# A nanobody against a DUF1893 domain-containing protein

This site on a DUF1893 domain-containing protein mixes nonpolar helical surface with arginines, a lysine and aspartates. A binder has to cover the greasy parts without stranding charges away from water or a partner.

Target: MNINDLKEILLNDNHTIVIYKNDASVFVSDDRGVVPLMKLLQEDKSQLLDSIVVDKVIGKAAALLMVFAGVKEVFTPTISSPAVEVFKNHDIKITFDSEVDRIINRKGDGLCPMETLCLDIDNPEEAFFRISRFQEIGNRGIDS

Starting nanobody: EVQLVESGGGLVQAGGSLRLSCVASGITLSDRLLAWYRQPPGNERDWVATILLDITAYADSVKGRFTVSRDNAKNTLYLQMNSLEPEDTATYYCWDYQEDIWGQGTLVTVSS

The predicted pose of the binder on its target:
Amino acid sequence: MNINDLKEILLNDNHTIVIYKNDASVFVSDDRGVVPLMKLLQEDKSQLLDSIVVDKVIGKAAALLMVFAGVKEVFTPTISSPAVEVFKNHDIKITFDSEVDRIINRKGDGLCPMETLCLDIDNPEEAFFRISRFQEIGNRGIDS
Amino acid sequence: EVQLVESGGGLVQAGGSLRLSCVASGITLSDRLLAWYRQPPGNERDWVATILLDITAYADSVKGRFTVSRDNAKNTLYLQMNSLEPEDTATYYCWDYQEDIWGQGTLVTVSS
Repeated sequence: MNINDLKEILLNDNHTIVIYKNDASVFVSDDRGVVPLMKLLQEDKSQLLDSIVVDKVIGKAAALLMVFAGVKEVFTPTISSPAVEVFKNHDIKITFDSEVDRIINRKGDGLCPMETLCLDIDNPEEAFFRISRFQEIGNRGIDS
Repeated sequence: EVQLVESGGGLVQAGGSLRLSCVASGITLSDRLLAWYRQPPGNERDWVATILLDITAYADSVKGRFTVSRDNAKNTLYLQMNSLEPEDTATYYCWDYQEDIWGQGTLVTVSS
């Protein structure tokens, strides 16, 4: 299975992300942002090594996580300029249709919160740490 | 009802300093992802700074000059702005990720 096969799955079935994993299984998700990447990395960091990823929208946070995970090849219809710089610096094969200055949150009124946490760093391990801290807040909810 | 209210804006000469405040009611600001944005006249709203627990992040244009902080006892988010330049002229907004609410903004004008 190659990147063109994954593009077909993404577009025809209207998923948000499709991953061909190193155990030859295919993962699909409709969740946006870094949620599916964090889920897989937290289960087993090694399961994404040498994987192929097709994702509808990639920002810097997701790019850093893909580098952290050891992803081999990536395609996205839409990528942010900070994410392009991440891939250039890390020798991951990346193809994309269009480049934008920033990734807007789901409501369209500001930057994705993951992007703001990662825009001023370049270290993939630090990105994983910061996103993990954000998820800790979300898992705890609003403390009473 | 949940509200964020910014204050502390005004006219300042280049090289000066201001501290903006964002007071919250209806929510407690501790343990939240909070941010400052600014909208220069005639332009889009731009990200300035984010705070999450002990993590802070800044736009390149303000790094080293601005400091975001939070006072949990006062339920207030701050933006300390030093070495202000005319390009910093904008309406500044605070934002809470969890409730997805904005304040009404406070205008900062930096004169040359």

Nothing here is measured: structures and effects on binding are all model predictions. Numbering is sequential along each chain, with no antibody scheme. Residues are the binder's unless marked as the target's, and each round is made from, and compared with, the best design so far.

## CDR2 and the arginine-bearing helix

Round 1. Once leucine is in place of Arg32, phenylalanine in place of Leu53 and lysine in place of Ile55, predicted binding weakens. Leu53 rests on target Ile137, and Ile55 on target Arg130 and Arg133. Those arginines may repel lysine, though the variant cannot be placed reliably.

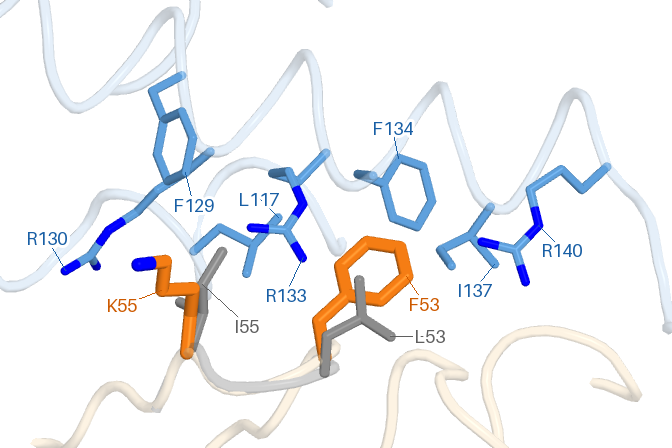
Lys55 and Phe53 (orange, old side chains gray) are overlaid on the earlier pose beside target Arg130, Arg133 and Ile137 (blue). In every panel, a dashed line is a polar contact in that particular model; a bond that most other predictions lack is treated as absent in the text.

Round 2. Computed for lysine in place of Asp31, valine in place of Leu53 and methionine in place of Gln98: weaker binding. The new contacts are uncertain, but Asp31 forms a salt bridge with target Arg140, so reversing its charge is a plausible cost.

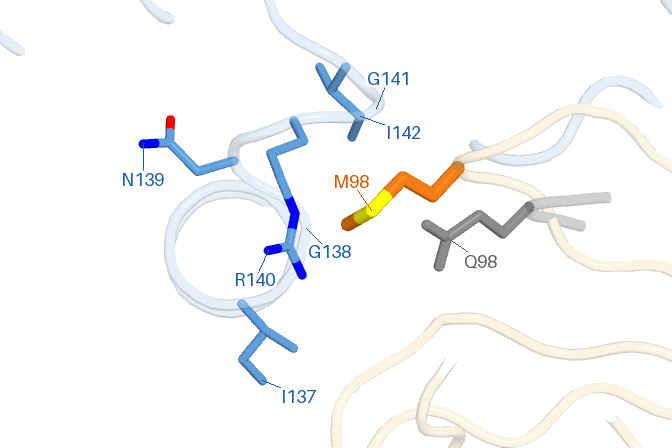
Met98 is shown with target Ile137 through Ile142.

Round 3. With tyrosine in place of both Asp54 and Ile55, and isoleucine in place of Glu99, the modelled interface binds worse. No dependable pose emerges. Two rings may fit poorly where Ile55 lies against the target's arginines.

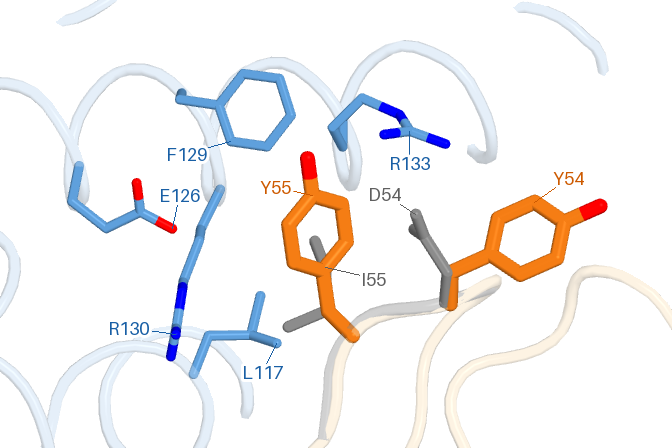
Tyr54 and Tyr55 are overlaid near target Phe129, Arg130 and Arg133.

## CDR3 and the edges of the site

Round 4. Once tyrosine is in place of Asp31, tryptophan in place of Tyr97 and phenylalanine in place of Gln98, the nanobody is predicted to bind more weakly. Its position is unclear, but Tyr31 cannot keep the salt bridge, and tryptophan may overfill Tyr97's seat on target Pro113 and Phe134.

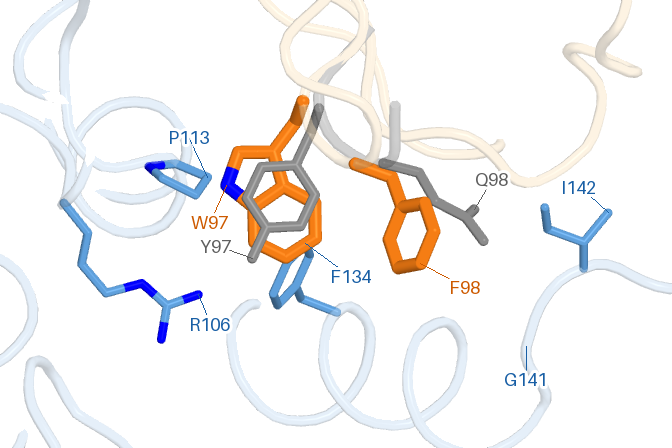
Trp97 and Phe98 are overlaid near target Pro113, Phe134 and Ile142.

Round 5. Computed for arginine in place of Ala57, tryptophan in place of Tyr58 and tyrosine in place of Asp100: weaker binding. Asp100's salt bridge to target Lys107 is given up, and Arg57 may bring like charge toward target Arg130. Without a trustworthy structure, the cause stays open.

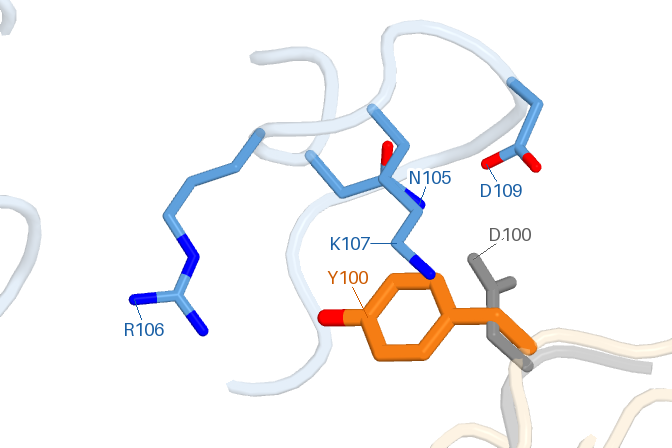
Tyr100 is overlaid near target Lys107 and Asp109.

Round 6. With serine in place of Arg32, phenylalanine in place of Tyr58 and glutamine in place of Glu99, the interface is predicted to bind far better. All three swaps carry forward. Position 58 goes from grazing target Asp120 to hydrogen bonding with it through the backbone, while positions 32 and 99 make no lasting contact before or after.

Elsewhere, Tyr37 gains packing on target Gly110, Ile55 reaches target Phe129, and Trp102 hydrogen bonds to target Asp109, though Leu33 leaves target Pro113. The interface seems to resettle, and no single swap can take the credit.

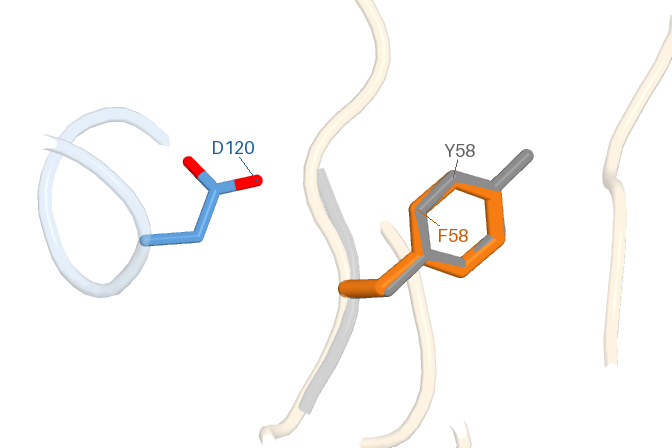
Phe58 is shown with target Asp120.

## Around target Asp120 and Arg133

Round 7. Once lysine is in place of Leu53, glutamate in place of Ile55 and tyrosine in place of Phe58, expected binding becomes far weaker. The pose is unresolved. Ile55 covers target Phe129 and the neighboring arginines, whose hydrocarbon stems may suit a nonpolar partner better than an acid.

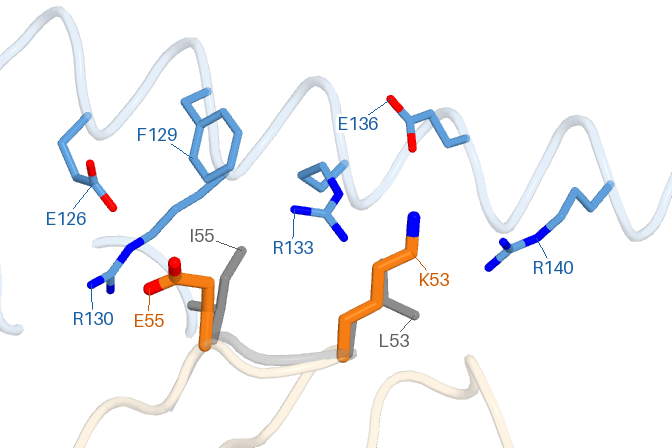
Glu55 and Lys53 are overlaid near target Phe129, Arg130 and Arg133.

Round 8. Computed for tyrosine in place of both Ser32 and Leu53, and aspartate in place of Tyr97: far weaker binding. New contacts cannot be assigned, but aspartate is costly to pull from water and probably a poor cover for target Pro113 and Phe134.

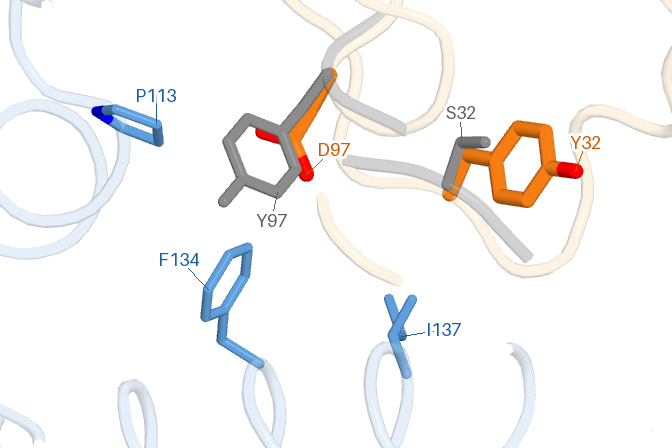
Asp97 and Tyr32 are overlaid with target Pro113, Phe134 and Ile137.

Round 9. With histidine in place of Ser32, tyrosine in place of Phe58 and aspartate in place of Gln99, the modelled interface binds far worse. The contacts do not explain this: position 58 keeps its backbone bond, the other two still lack steady partners, and Asp31 even gains packing on target Ile137.

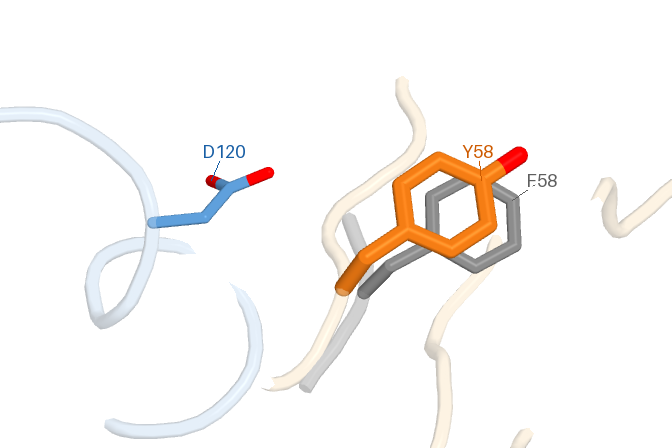
Tyr58 is shown with target Asp120.

Round 10. Once glutamate is in place of Asp54, leucine in place of Ile55 and histidine in place of Tyr97, predicted binding falls sharply. In the best design so far, Asp54 forms a salt bridge with target Arg133. These mild-looking swaps all alter contact residues and leave the pose in doubt, suggesting that exact length and shape matter.

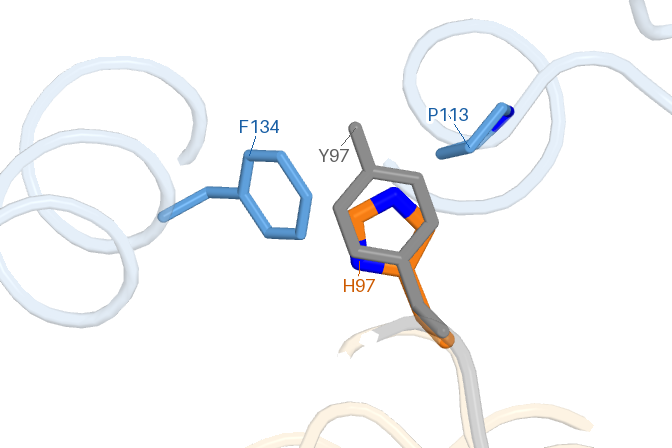
His97 is shown with target Pro113 and Phe134.

Round 11. Computed for glycine in place of Asp54, tyrosine in place of Phe58 and aspartate in place of Gln98: far weaker binding. The variant has no clear placement. Gln98 only brushes the target, so losing Asp54's salt bridge is one reasonable suspect.

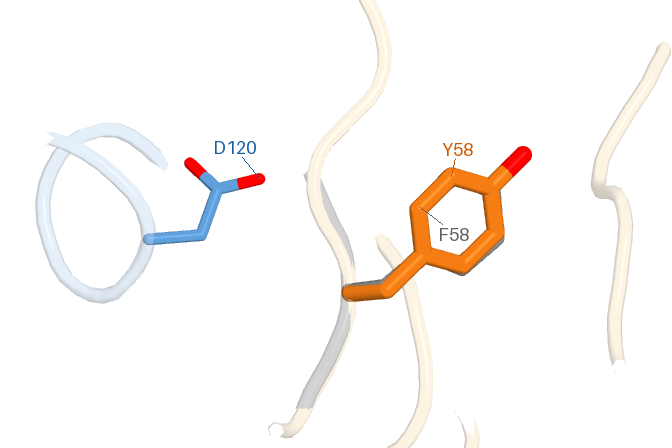
Tyr58 is overlaid near target Asp120.

## The target's Lys107 loop and nonpolar patch

Round 12. With arginine in place of Ser32, tyrosine in place of Phe58 and tyrosine in place of Asp100, the interface is predicted to bind better, and these swaps are kept. Arg32 has no steady partner, Tyr58 retains the backbone bond, and Leu33 regains target Pro113.

Tyr100 lies against target Lys107 without the old salt bridge. A neutral ring may suit a loop that also holds target Asp109. Yet the same swap is part of round 5's loss, so its companions matter.

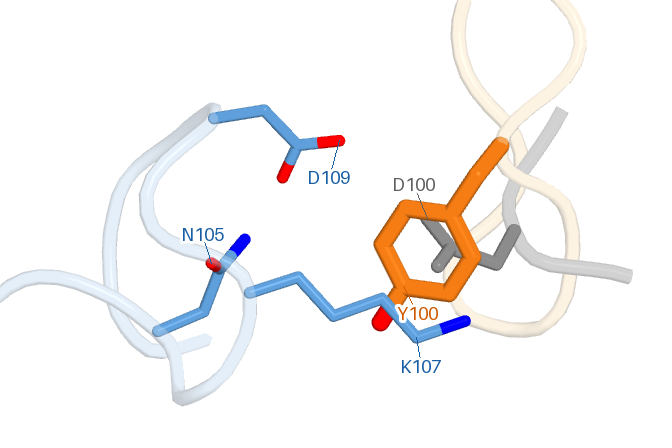
Tyr100 is shown with target Asn105, Lys107 and Asp109, the old binder overlaid on the new pose.

Round 13. Once lysine is in place of Leu53, glycine in place of Ile55 and aspartate in place of Tyr100, the nanobody is expected to bind far more weakly. Its arrangement is uncertain, but glycine cannot reproduce Ile55's packing, and lysine probably matches target Ile137 poorly.

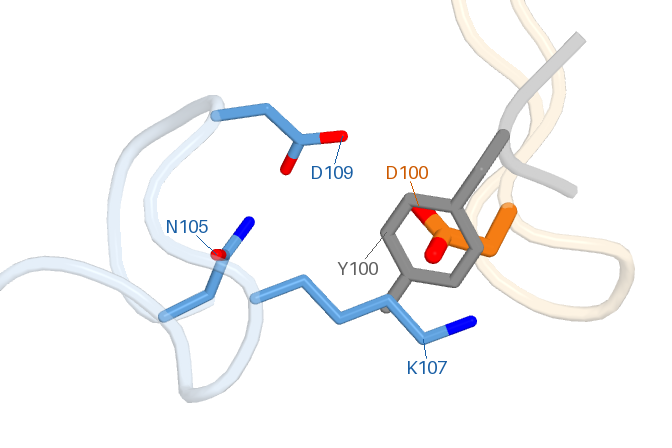
Asp100 is overlaid near target Lys107 and Asp109.

Round 14. Computed for alanine in place of Leu33, tryptophan in place of Thr50 and arginine in place of Asp54: far weaker binding. No reliable pose results, and each swap could contribute. Alanine offers less cover for target Pro113, Leu117 and Phe134, tryptophan removes the hydroxyl suited to bonding with target Thr116, and arginine may repel target Arg133.

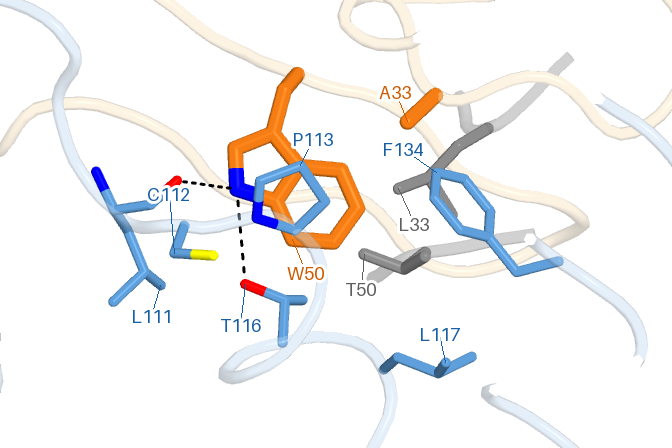
Ala33 and Trp50 are shown with target Pro113, Thr116, Leu117 and Phe134.

Round 15. With lysine in place of Leu53, glycine in place of Asp54 and aspartate in place of Tyr100, the modelled interface binds far worse. Its geometry is unsettled, but CDR2 loses an acid and gains a base, a likely mismatch with the target's arginines.

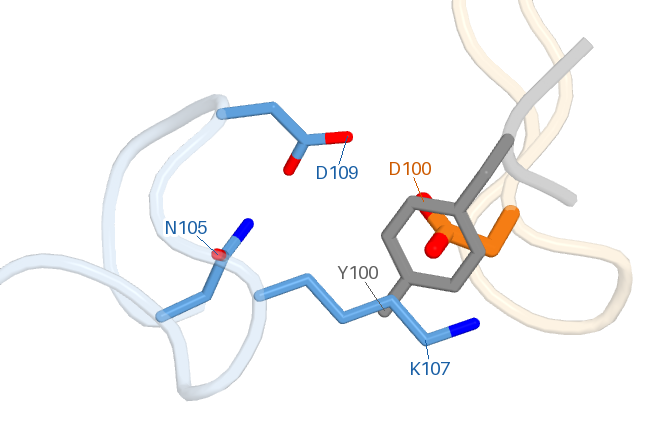
Asp100 is overlaid beside target Asn105, Lys107 and Asp109.

Round 16. Once tyrosine is in place of Thr50, leucine in place of Ala57 and threonine in place of Tyr97, predicted binding becomes far weaker. The new contacts are unknown. The larger side chains may crowd target Thr116, while threonine lacks the ring that covers target Pro113 and Phe134.

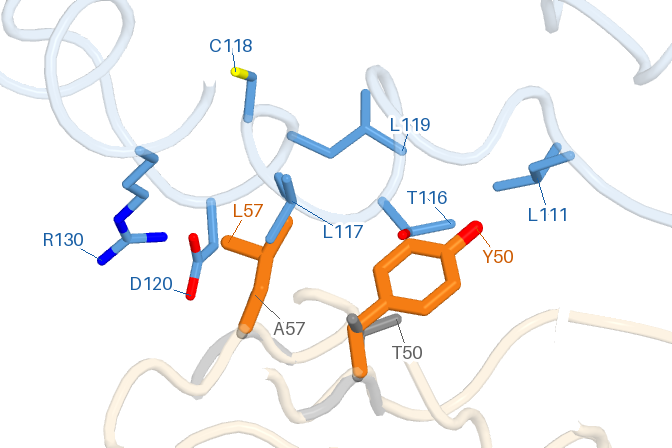
Tyr50 and Leu57 are overlaid near target Thr116, Leu117 and Asp120.

## The whole interface

The best design overall comes from round 12: EVQLVESGGGLVQAGGSLRLSCVASGITLSDRLLAWYRQPPGNERDWVATILLDITAYADSVKGRFTVSRDNAKNTLYLQMNSLEPEDTATYYCWDYQQYIWGQGTLVTVSS

It differs from the start only by glutamine in place of Glu99 and tyrosine in place of Asp100. It is predicted to bind far better, with moderate confidence in the modelled interface.

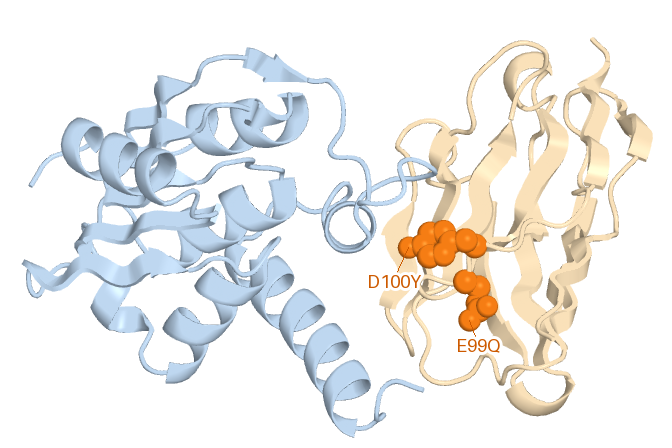
The final complex shows the target in pale blue and the binder in pale orange, with Gln99 and Tyr100 as orange spheres.

The predictions favor a nonpolar center: Leu33, Leu52 and Tyr97 over the target's Pro113, Leu117 and Phe134 patch, Leu53 on target Ile137, and Ile55 along target Arg130 and Arg133. Around it, the acids Asp31 and Asp54 pair with target Arg140 and Arg133, and small, polar Thr50 bonds to target Thr116. Framework aromatics Tyr37, Trp47 and Trp102 extend the contact onto the target's loops.

In CDR3, the predictions favor neutral Gln99 together with a ring at position 100 against target Lys107. They disfavor positive charge or glycine at positions 53 to 55, bulk at 50 or 57, and replacing Asp31 or Tyr97. Because the swaps always come in groups, each single-position preference remains an inference.